# A minibinder against a PsbP domain protein

The target was a PsbP C-terminal domain-containing protein from Paenibacillus, possibly just one domain of it, and the binder was a 63-residue minibinder.

Target sequence: MKKSIVLILSLCLLLTACGSKEKDKEKTAEESKTTVTQEAPKETTKETPKETSKDDASKDAAKPSDDLKTKKAEAEGFSFEYPESWQAYDLSELNQPMIKAAYADPAPKVAFADNVNVTSAPGNSGVTAKAIADLTVTQYESGALGDAMKDFKKISYDDKDKNSGVLIGEYTQGQSGIKVVLTQYIITGSPNMYTLSISYTKESYDNGGKEMAQKMLDSFTVNKK

Starting binder: VRLRLRIDPDELTPAQRRFYRFFGPYPFLIAKWPGAVDGMTDDDIAAALAAERAEEEEERRRR

The predicted pose of the binder on its target:
Amino acid sequence: MKKSIVLILSLCLLLTACGSKEKDKEKTAEESKTTVTQEAPKETTKETPKETSKDDASKDAAKPSDDLKTKKAEAEGFSFEYPESWQAYDLSELNQPMIKAAYADPAPKVAFADNVNVTSAPGNSGVTAKAIADLTVTQYESGALGDAMKDFKKISYDDKDKNSGVLIGEYTQGQSGIKVVLTQYIITGSPNMYTLSISYTKESYDNGGKEMAQKMLDSFTVNKK
Amino acid sequence: VRLRLRIDPDELTPAQRRFYRFFGPYPFLIAKWPGAVDGMTDDDIAAALAAERAEEEEERRRR
């Protein structure tokens, strides 16, 4: 049964091909408050509209995503929550045993699917999460990853203690030109280290994905009993 | 060996290359690091990275 892999590939190709079909410009979906656009302030200006009334748009709290619903992934050594609408990515063909879980949006609107994965590797009790993050950033900035990751820029690293921290950066996926925000929760230790890696397009990240990413980070538990 | 690794996408299988492109390169980097940092402390890693950066800067000046 190989559906998810095919979906991801097809959707990527499709988006690059049809971008302007304008499918339905119902952009604001008529949600109850046409966000955006604070427009309310009619201001009154004595003229008519600068804003036109229709207020737009622009209420950003317009929609907390109803897709903050999650499902739980449980595995030996860790658990985490992920968006209910994402599908498991089939790992059986990869022959990469350090990849322990992966989930992705099966219906991306651009040529990149928002996704999460967990990796595990043998740990080193003398190495902090910051050291692993610094090594990781050095590799991402090296230019040796080619079109997979261009123009990487670290946004932040915040540790909770010497063995756990969250690295956030952004890069351009070279083949598509899409900007991606990468969030990695690194937990070092022994016998294993674990990393939860969350990737959102910048557009998705800025429109609900940051909040979902935080929910996934908050749910990530290692060495659970 | 050096801590900064190269990953050549042409050496990946098609399934690995698809994962590499969409989920990113980290799983393929972390697969190689445990042996490279075995026995090292944070200070050892920082020093090795600083040395690699210095060598790379020197190579760039010679270009």

All structures were computed, and the effect of each edit on binding was likewise predicted rather than measured. Throughout, residues numbered up to 63 are the binder's, and higher numbers are the target's.

The starting design had an N-terminal loop and three helices. The loop ran along the target helix bearing L135, T138 and Q139. Helix 1 set F19 and F23 against the target's Y89 and nearby strands, helix 2 lay across the sheet with Y26 reaching Q184 and T195, and helix 3 met the target around T128 and L135. Each trial was compared with the parent, the best design up to that point.

## Around the rim and onto the sheet

Trial 1 combined R4T + F23T. R4, in the N-terminal loop, had rested on T138, and F23, in helix 1, on Y89, A102, N115 and N117. The variant scored far below the parent and could not be placed reliably. Threonine probably left much of the ring's space empty, though the edits were not separated.

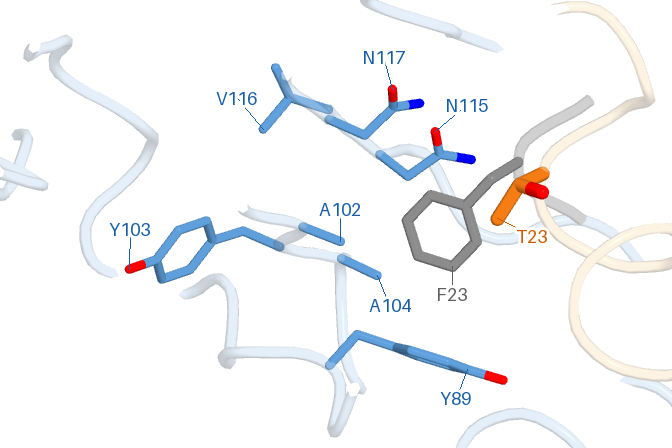
F23T laid onto the parent's pose near target Y89, A102 and N115, with the old side chain gray, the new one orange and target residues blue. Only one of the repeated predictions is pictured each time, with dashes for its possible hydrogen bonds; the text counts only contacts that most of the models share.

In trial 2, R21M + F28L changed a helix 1 arginine whose backbone hydrogen-bonded to Q173 and a helix 2 ring that lay against Q96. The predicted effect was strongly negative, with no dependable binding mode. Methionine could make the same backbone bond, so the lost charge or lost ring seemed a likelier cause.

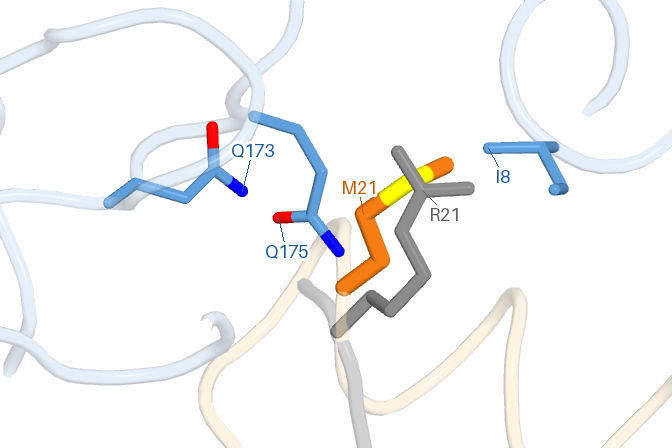
R21M beside target Q173 and Q175.

Trial 3 was Q16E + F28V. Q16, in helix 1, had touched L94 and hydrogen-bonded to its backbone, while F28 had covered Q96. The pair was predicted to be damaging. The binder shifted: E16 hydrogen-bonded to Q96, V28 met L145, and F19 lost A102. Glutamate cannot donate a hydrogen bond as glutamine does, which may have helped unseat helix 1.

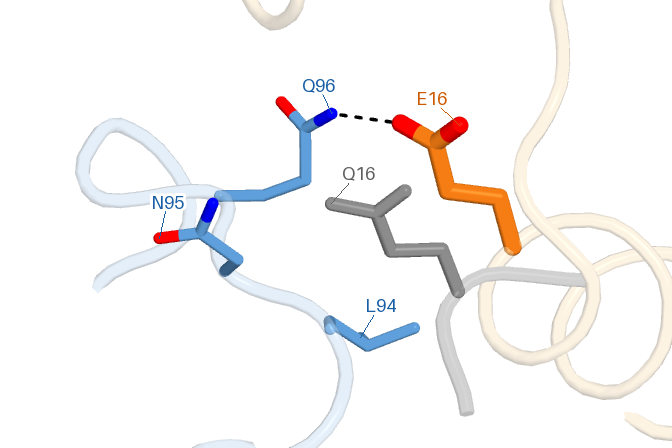
Q16E with target L94, N95 and Q96.

Trial 4 moved to helix 3 with D42E + R53F. D42 had contacted A131 and hydrogen-bonded to both the backbone and side chain of T128; R53 had only grazed T138. This design scored well below the parent, and its placement was uncertain. Glutamate's extra carbon may have spoiled the geometry at T128, although the new phenylalanine could also have been responsible.

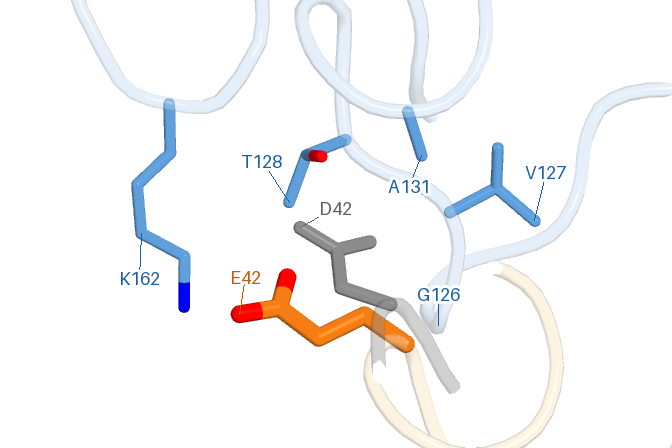
D42E near target V127, T128 and A131.

Trial 5 made a single edit, R18Y, at a helix 1 residue that brushed Y89 and E93. It was predicted to be severely damaging and gave no trustworthy complex. Such light contacts did not explain so large an effect, though a positive charge near the acidic E93 may have mattered.

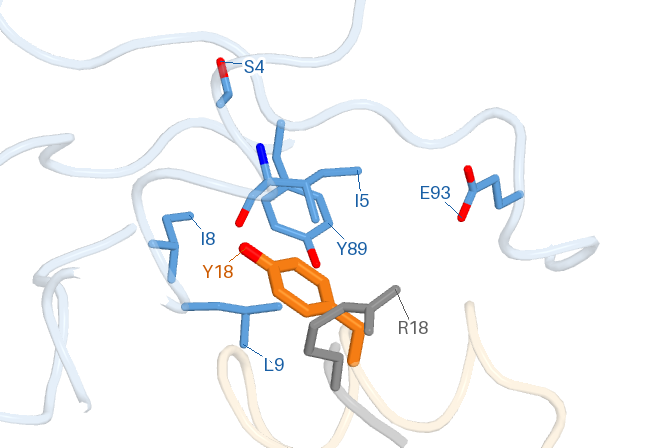
R18Y laid onto the parent's pose near target Y89 and E93.

## The N-terminal loop and helices facing the sheet

Trial 6 tested R4L alone, replacing the arginine that leaned on T138. It scored above the parent and was carried forward. L4 itself only skimmed T138, Q139 and S142, but R6 gained a hydrogen bond to the S142 backbone, I7 paired backbones with A144, and F22 reached A111. A few contacts went, including the L5 bond to Q139. The benefit probably came from letting the loop settle differently along the target.

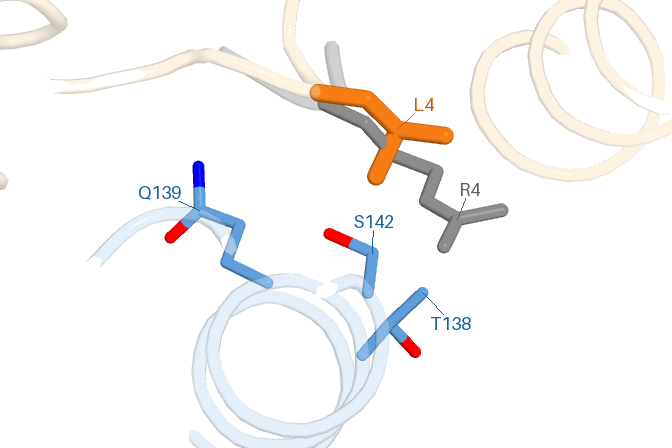
R4L alongside target T138, Q139 and S142.

Trial 7 paired Y26H + D38Q. Y26, in helix 2, had contacted T136, Y140, Q184 and T195, hydrogen-bonding to the last; D38, in the following loop, lay at the fringe of N124 and S125. The predicted effect was negative. H26 touched Y140 and L182 without the T195 bond, and Q38 stayed peripheral. The N-terminal loop lost its bonds from L3, R6 and I7, so the cost may have arisen partly away from the edits.

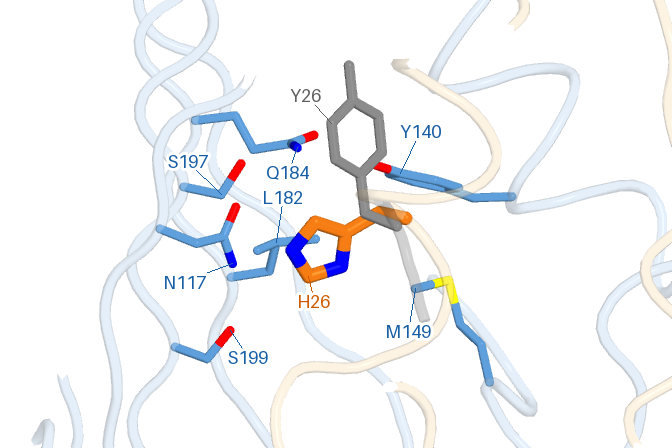
Y26H among target Y140, L182, Q184 and S197.

Trial 8, Q16R + F28H, replaced the glutamine bonded to the L94 backbone and the ring over Q96. The variant fell far below the parent, with no credible placement. Arginine may have been too long for glutamine's bond, or histidine too polar for the ring's position.

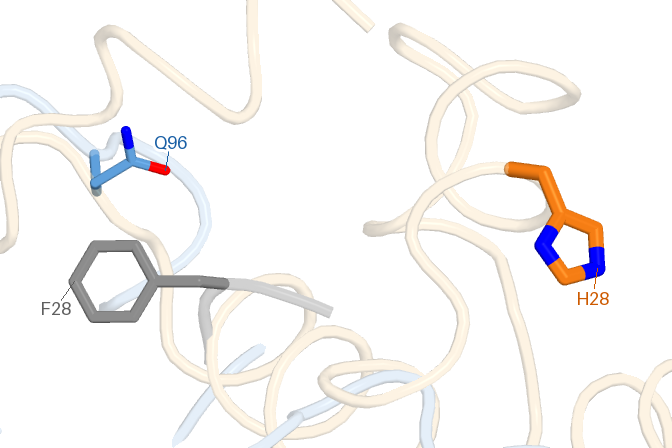
F28H laid onto the parent's pose beside target Q96.

In trial 9, L4P + Y26R altered the leucine skimming T138, Q139 and S142 and the tyrosine bonded to T195. The pair was predicted to be very damaging, and the binding mode was unresolved. Proline could have constrained the loop, while arginine would have brought a charge into a largely uncharged pocket.

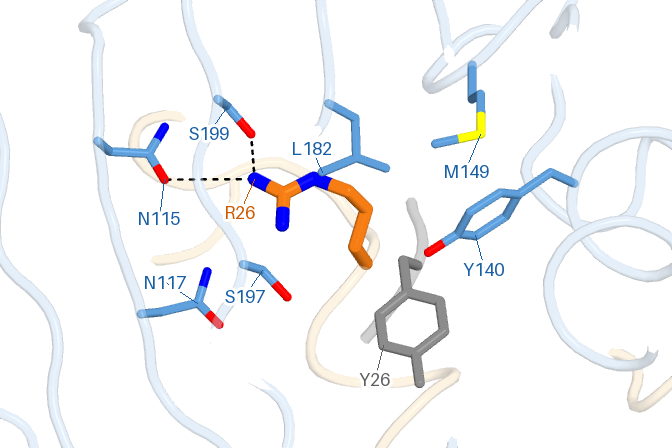
Y26R near target Y140, M149, L182 and S197.

Trial 10 joined Q16I + L49M. Q16 still held the L94 backbone, and L49, in helix 3, sat against L135 and T138. The predicted effect was large and negative, leaving the binder's position in doubt. Isoleucine's side chain cannot hydrogen-bond, a plausible cause, but the methionine was not tested separately.

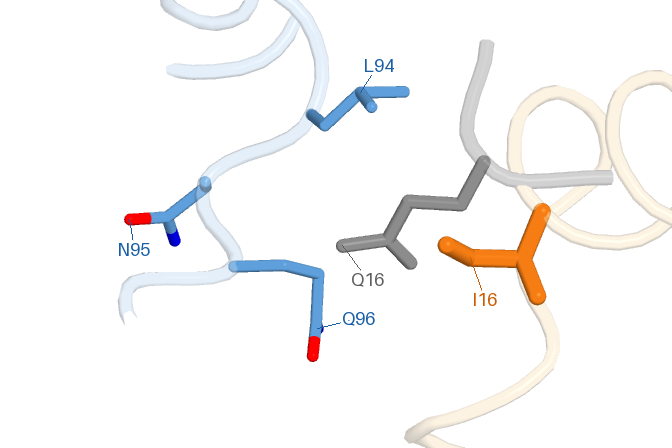
Q16I laid onto the parent's pose by target L94, N95 and Q96.

Trial 11 took Q16E alone, exchanging the amide at L94 for a carboxylate. It scored below the parent. E16 still touched L94 and hydrogen-bonded to Q96 and the N95 backbone, but the bond to the L94 backbone was gone. More hydrogen bonds were no guarantee of improvement: this site appeared to prefer a neutral amide, perhaps because a charge is costly to shield from water.

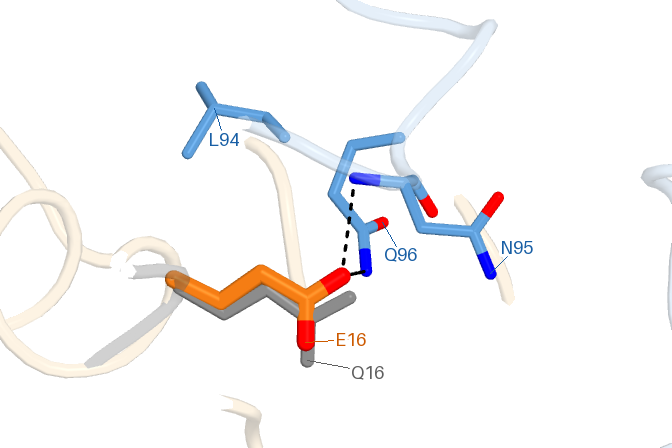
Q16E with target L94, N95 and Q96, the old binder laid onto the new pose.

Trial 12 introduced A15D + I30R. A15, in helix 1, had lain against E93, and I30, in helix 2, against T119 and A121. The combination was predicted to be highly damaging and yielded no reliable complex. Both edits were chemically awkward, putting one acid beside another and a long, charged side chain onto an uncharged patch of sheet.

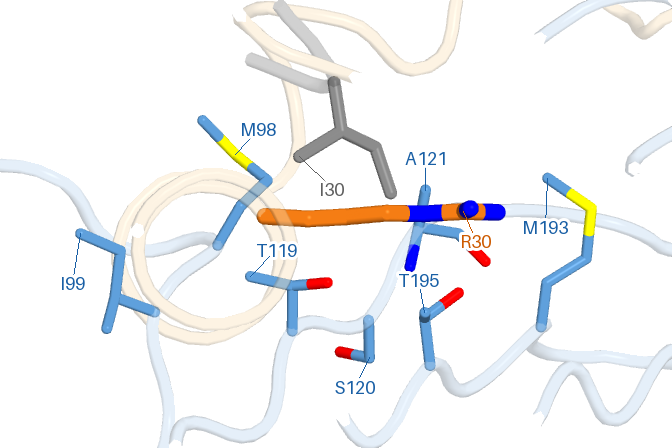
I30R laid onto the parent's pose near target T119, A121 and M193.

Trial 13 was F23L + P25F. F23 had contacted Y89, A104, A113 and N115, while P25, in helix 2, nestled against L145, A148 and M149. The design scored far below the parent and could not be positioned with any certainty. Leucine may have underfilled the first site, or phenylalanine crowded the second.

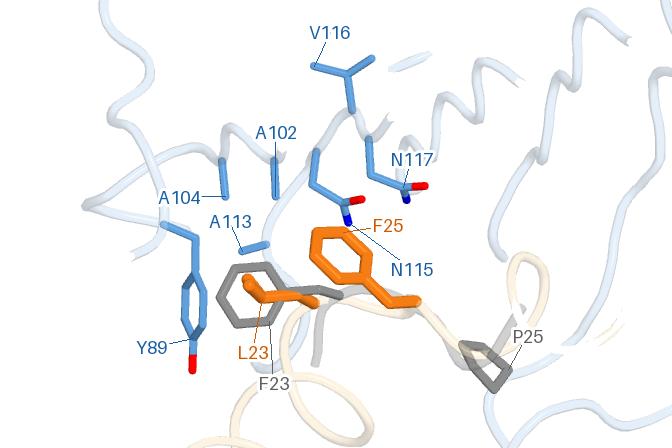
F23L + P25F, with target Y89, A104, A113 and N115 drawn.

Trial 14 combined F22N + Y26I. F22, in helix 1, had rested on A111 and paired backbones with A113, and Y26 had reached Q184 and T195. The predicted effect was negative. The binder moved, with N22 meeting Y89 and I26 touching Y140, M149 and L182. The loop again lost its L3, R6 and I7 bonds, suggesting that the smaller side chains seated the whole binder less well.

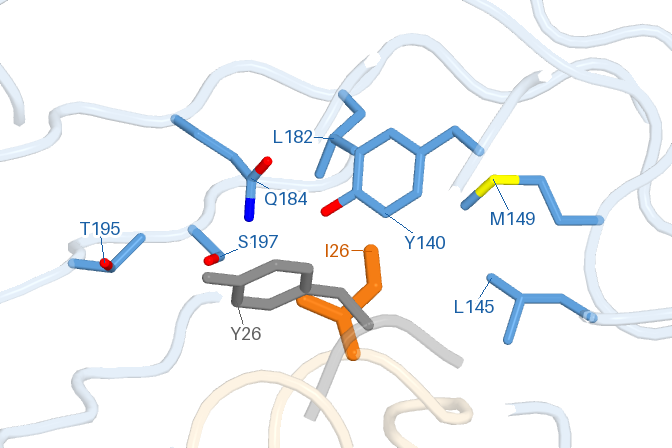
Y26I among target Y140, M149, L182 and T195.

## Helix 2, the loops and the target helix

Trial 15 made two helix 2 edits, Y26H + W33L. Y26 had been bonded to T195, and W33 had spanned I132, L135 and M193. The pair was predicted to be advantageous and became the parent. H26 contacted Y140, L182 and S197, L33 kept only L135, I30 moved onto T195, and L5 regained its bond to Q139. Since Y26H had also appeared in the lower-scoring trial 7, context seemed to matter. Shrinking both residues may have let helix 2 reseat, but neither edit could be credited alone.

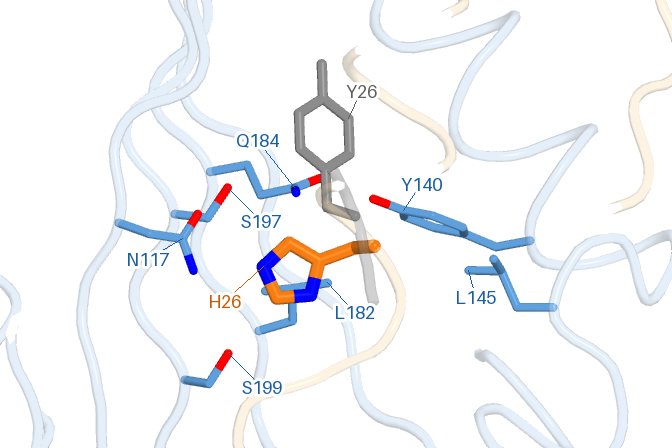
Y26H near target Y140, L182 and S197, the old binder laid onto the new pose.

Trial 16, I7V, trimmed the loop residue that touched L145 and paired backbones with A144. The edit was predicted to be tolerated, scoring about level with the parent, and was not kept. V7 preserved both interactions, so the extra carbon was apparently dispensable.

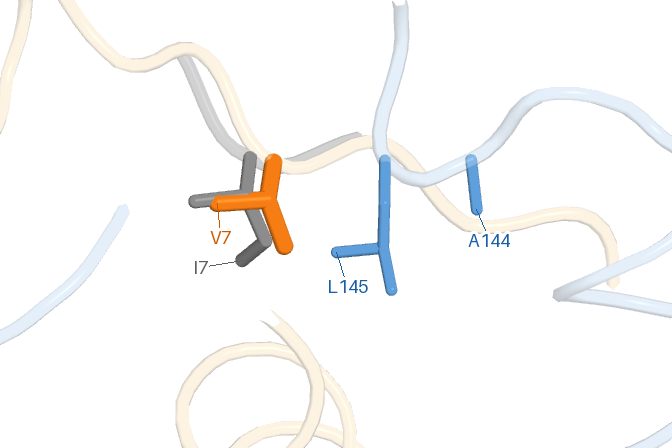
I7V against target A144 and L145.

Trial 17 was D38Q + E52I. D38 had only brushed N124, and E52, in helix 3, had no persistent target contact. The variant scored above the parent, and both edits were retained. Q38 had no lasting partner, whereas I52 settled against T138. That added nonpolar contact was a plausible reason, though removing two negative charges may also have helped.

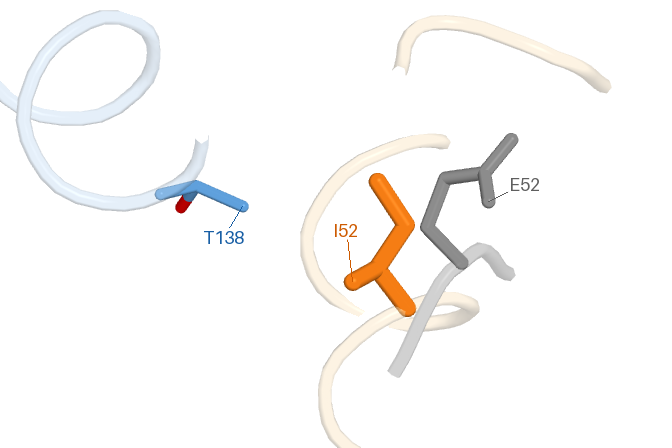
E52I beside target T138.

## The resulting interface

The best design was that of trial 17, carrying R4L + Y26H + W33L + D38Q + E52I. It scored far above the start, and its interface was predicted with confidence.

Final binder: VRLLLRIDPDELTPAQRRFYRFFGPHPFLIAKLPGAVQGMTDDDIAAALAAIRAEEEEERRRR

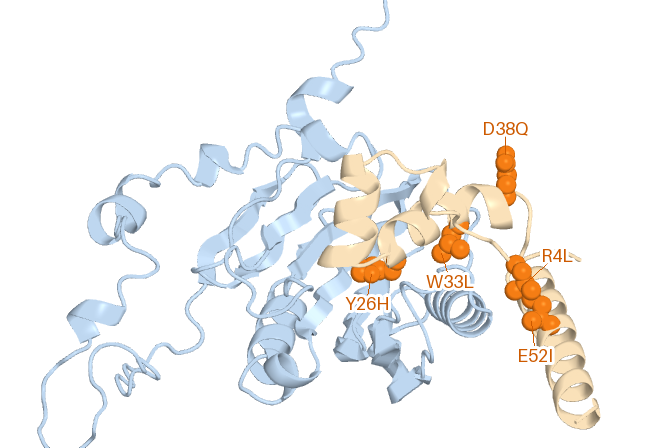
The final complex, with the target pale blue, the binder pale orange and side chains that differ from the start as orange spheres.

The predictions favored keeping helix 1 as it was: a neutral amide at 16 for the L94 and N95 backbones, arginine at 18, which ended in a salt bridge with E93, and aromatic rings at 19, 22 and 23 around Y89, A102 and A111. Positions 16 and 18 had support from single edits, whereas the case for the rings rested on contacts and paired edits.

In helix 2, they favored compact P25 against L145 and M149, a ring at 28 over Q96, and nonpolar I30 on the sheet. Histidine at 26 was favored in company with leucine at 33. Along the target helix, the preferred arrangement was loop backbone bonds to Q139 and A144, leucine over arginine at 4, isoleucine or valine at 7, and aliphatic residues at 49 and 52 against T138, with the short D42 holding T128.

The predictions argued against replacing Q16 or R18. More tentatively, because these edits came in pairs, they disfavored shrinking F23 or F28, enlarging P25 or D42, placing an acid opposite E93, and burying arginine at 26 or 30.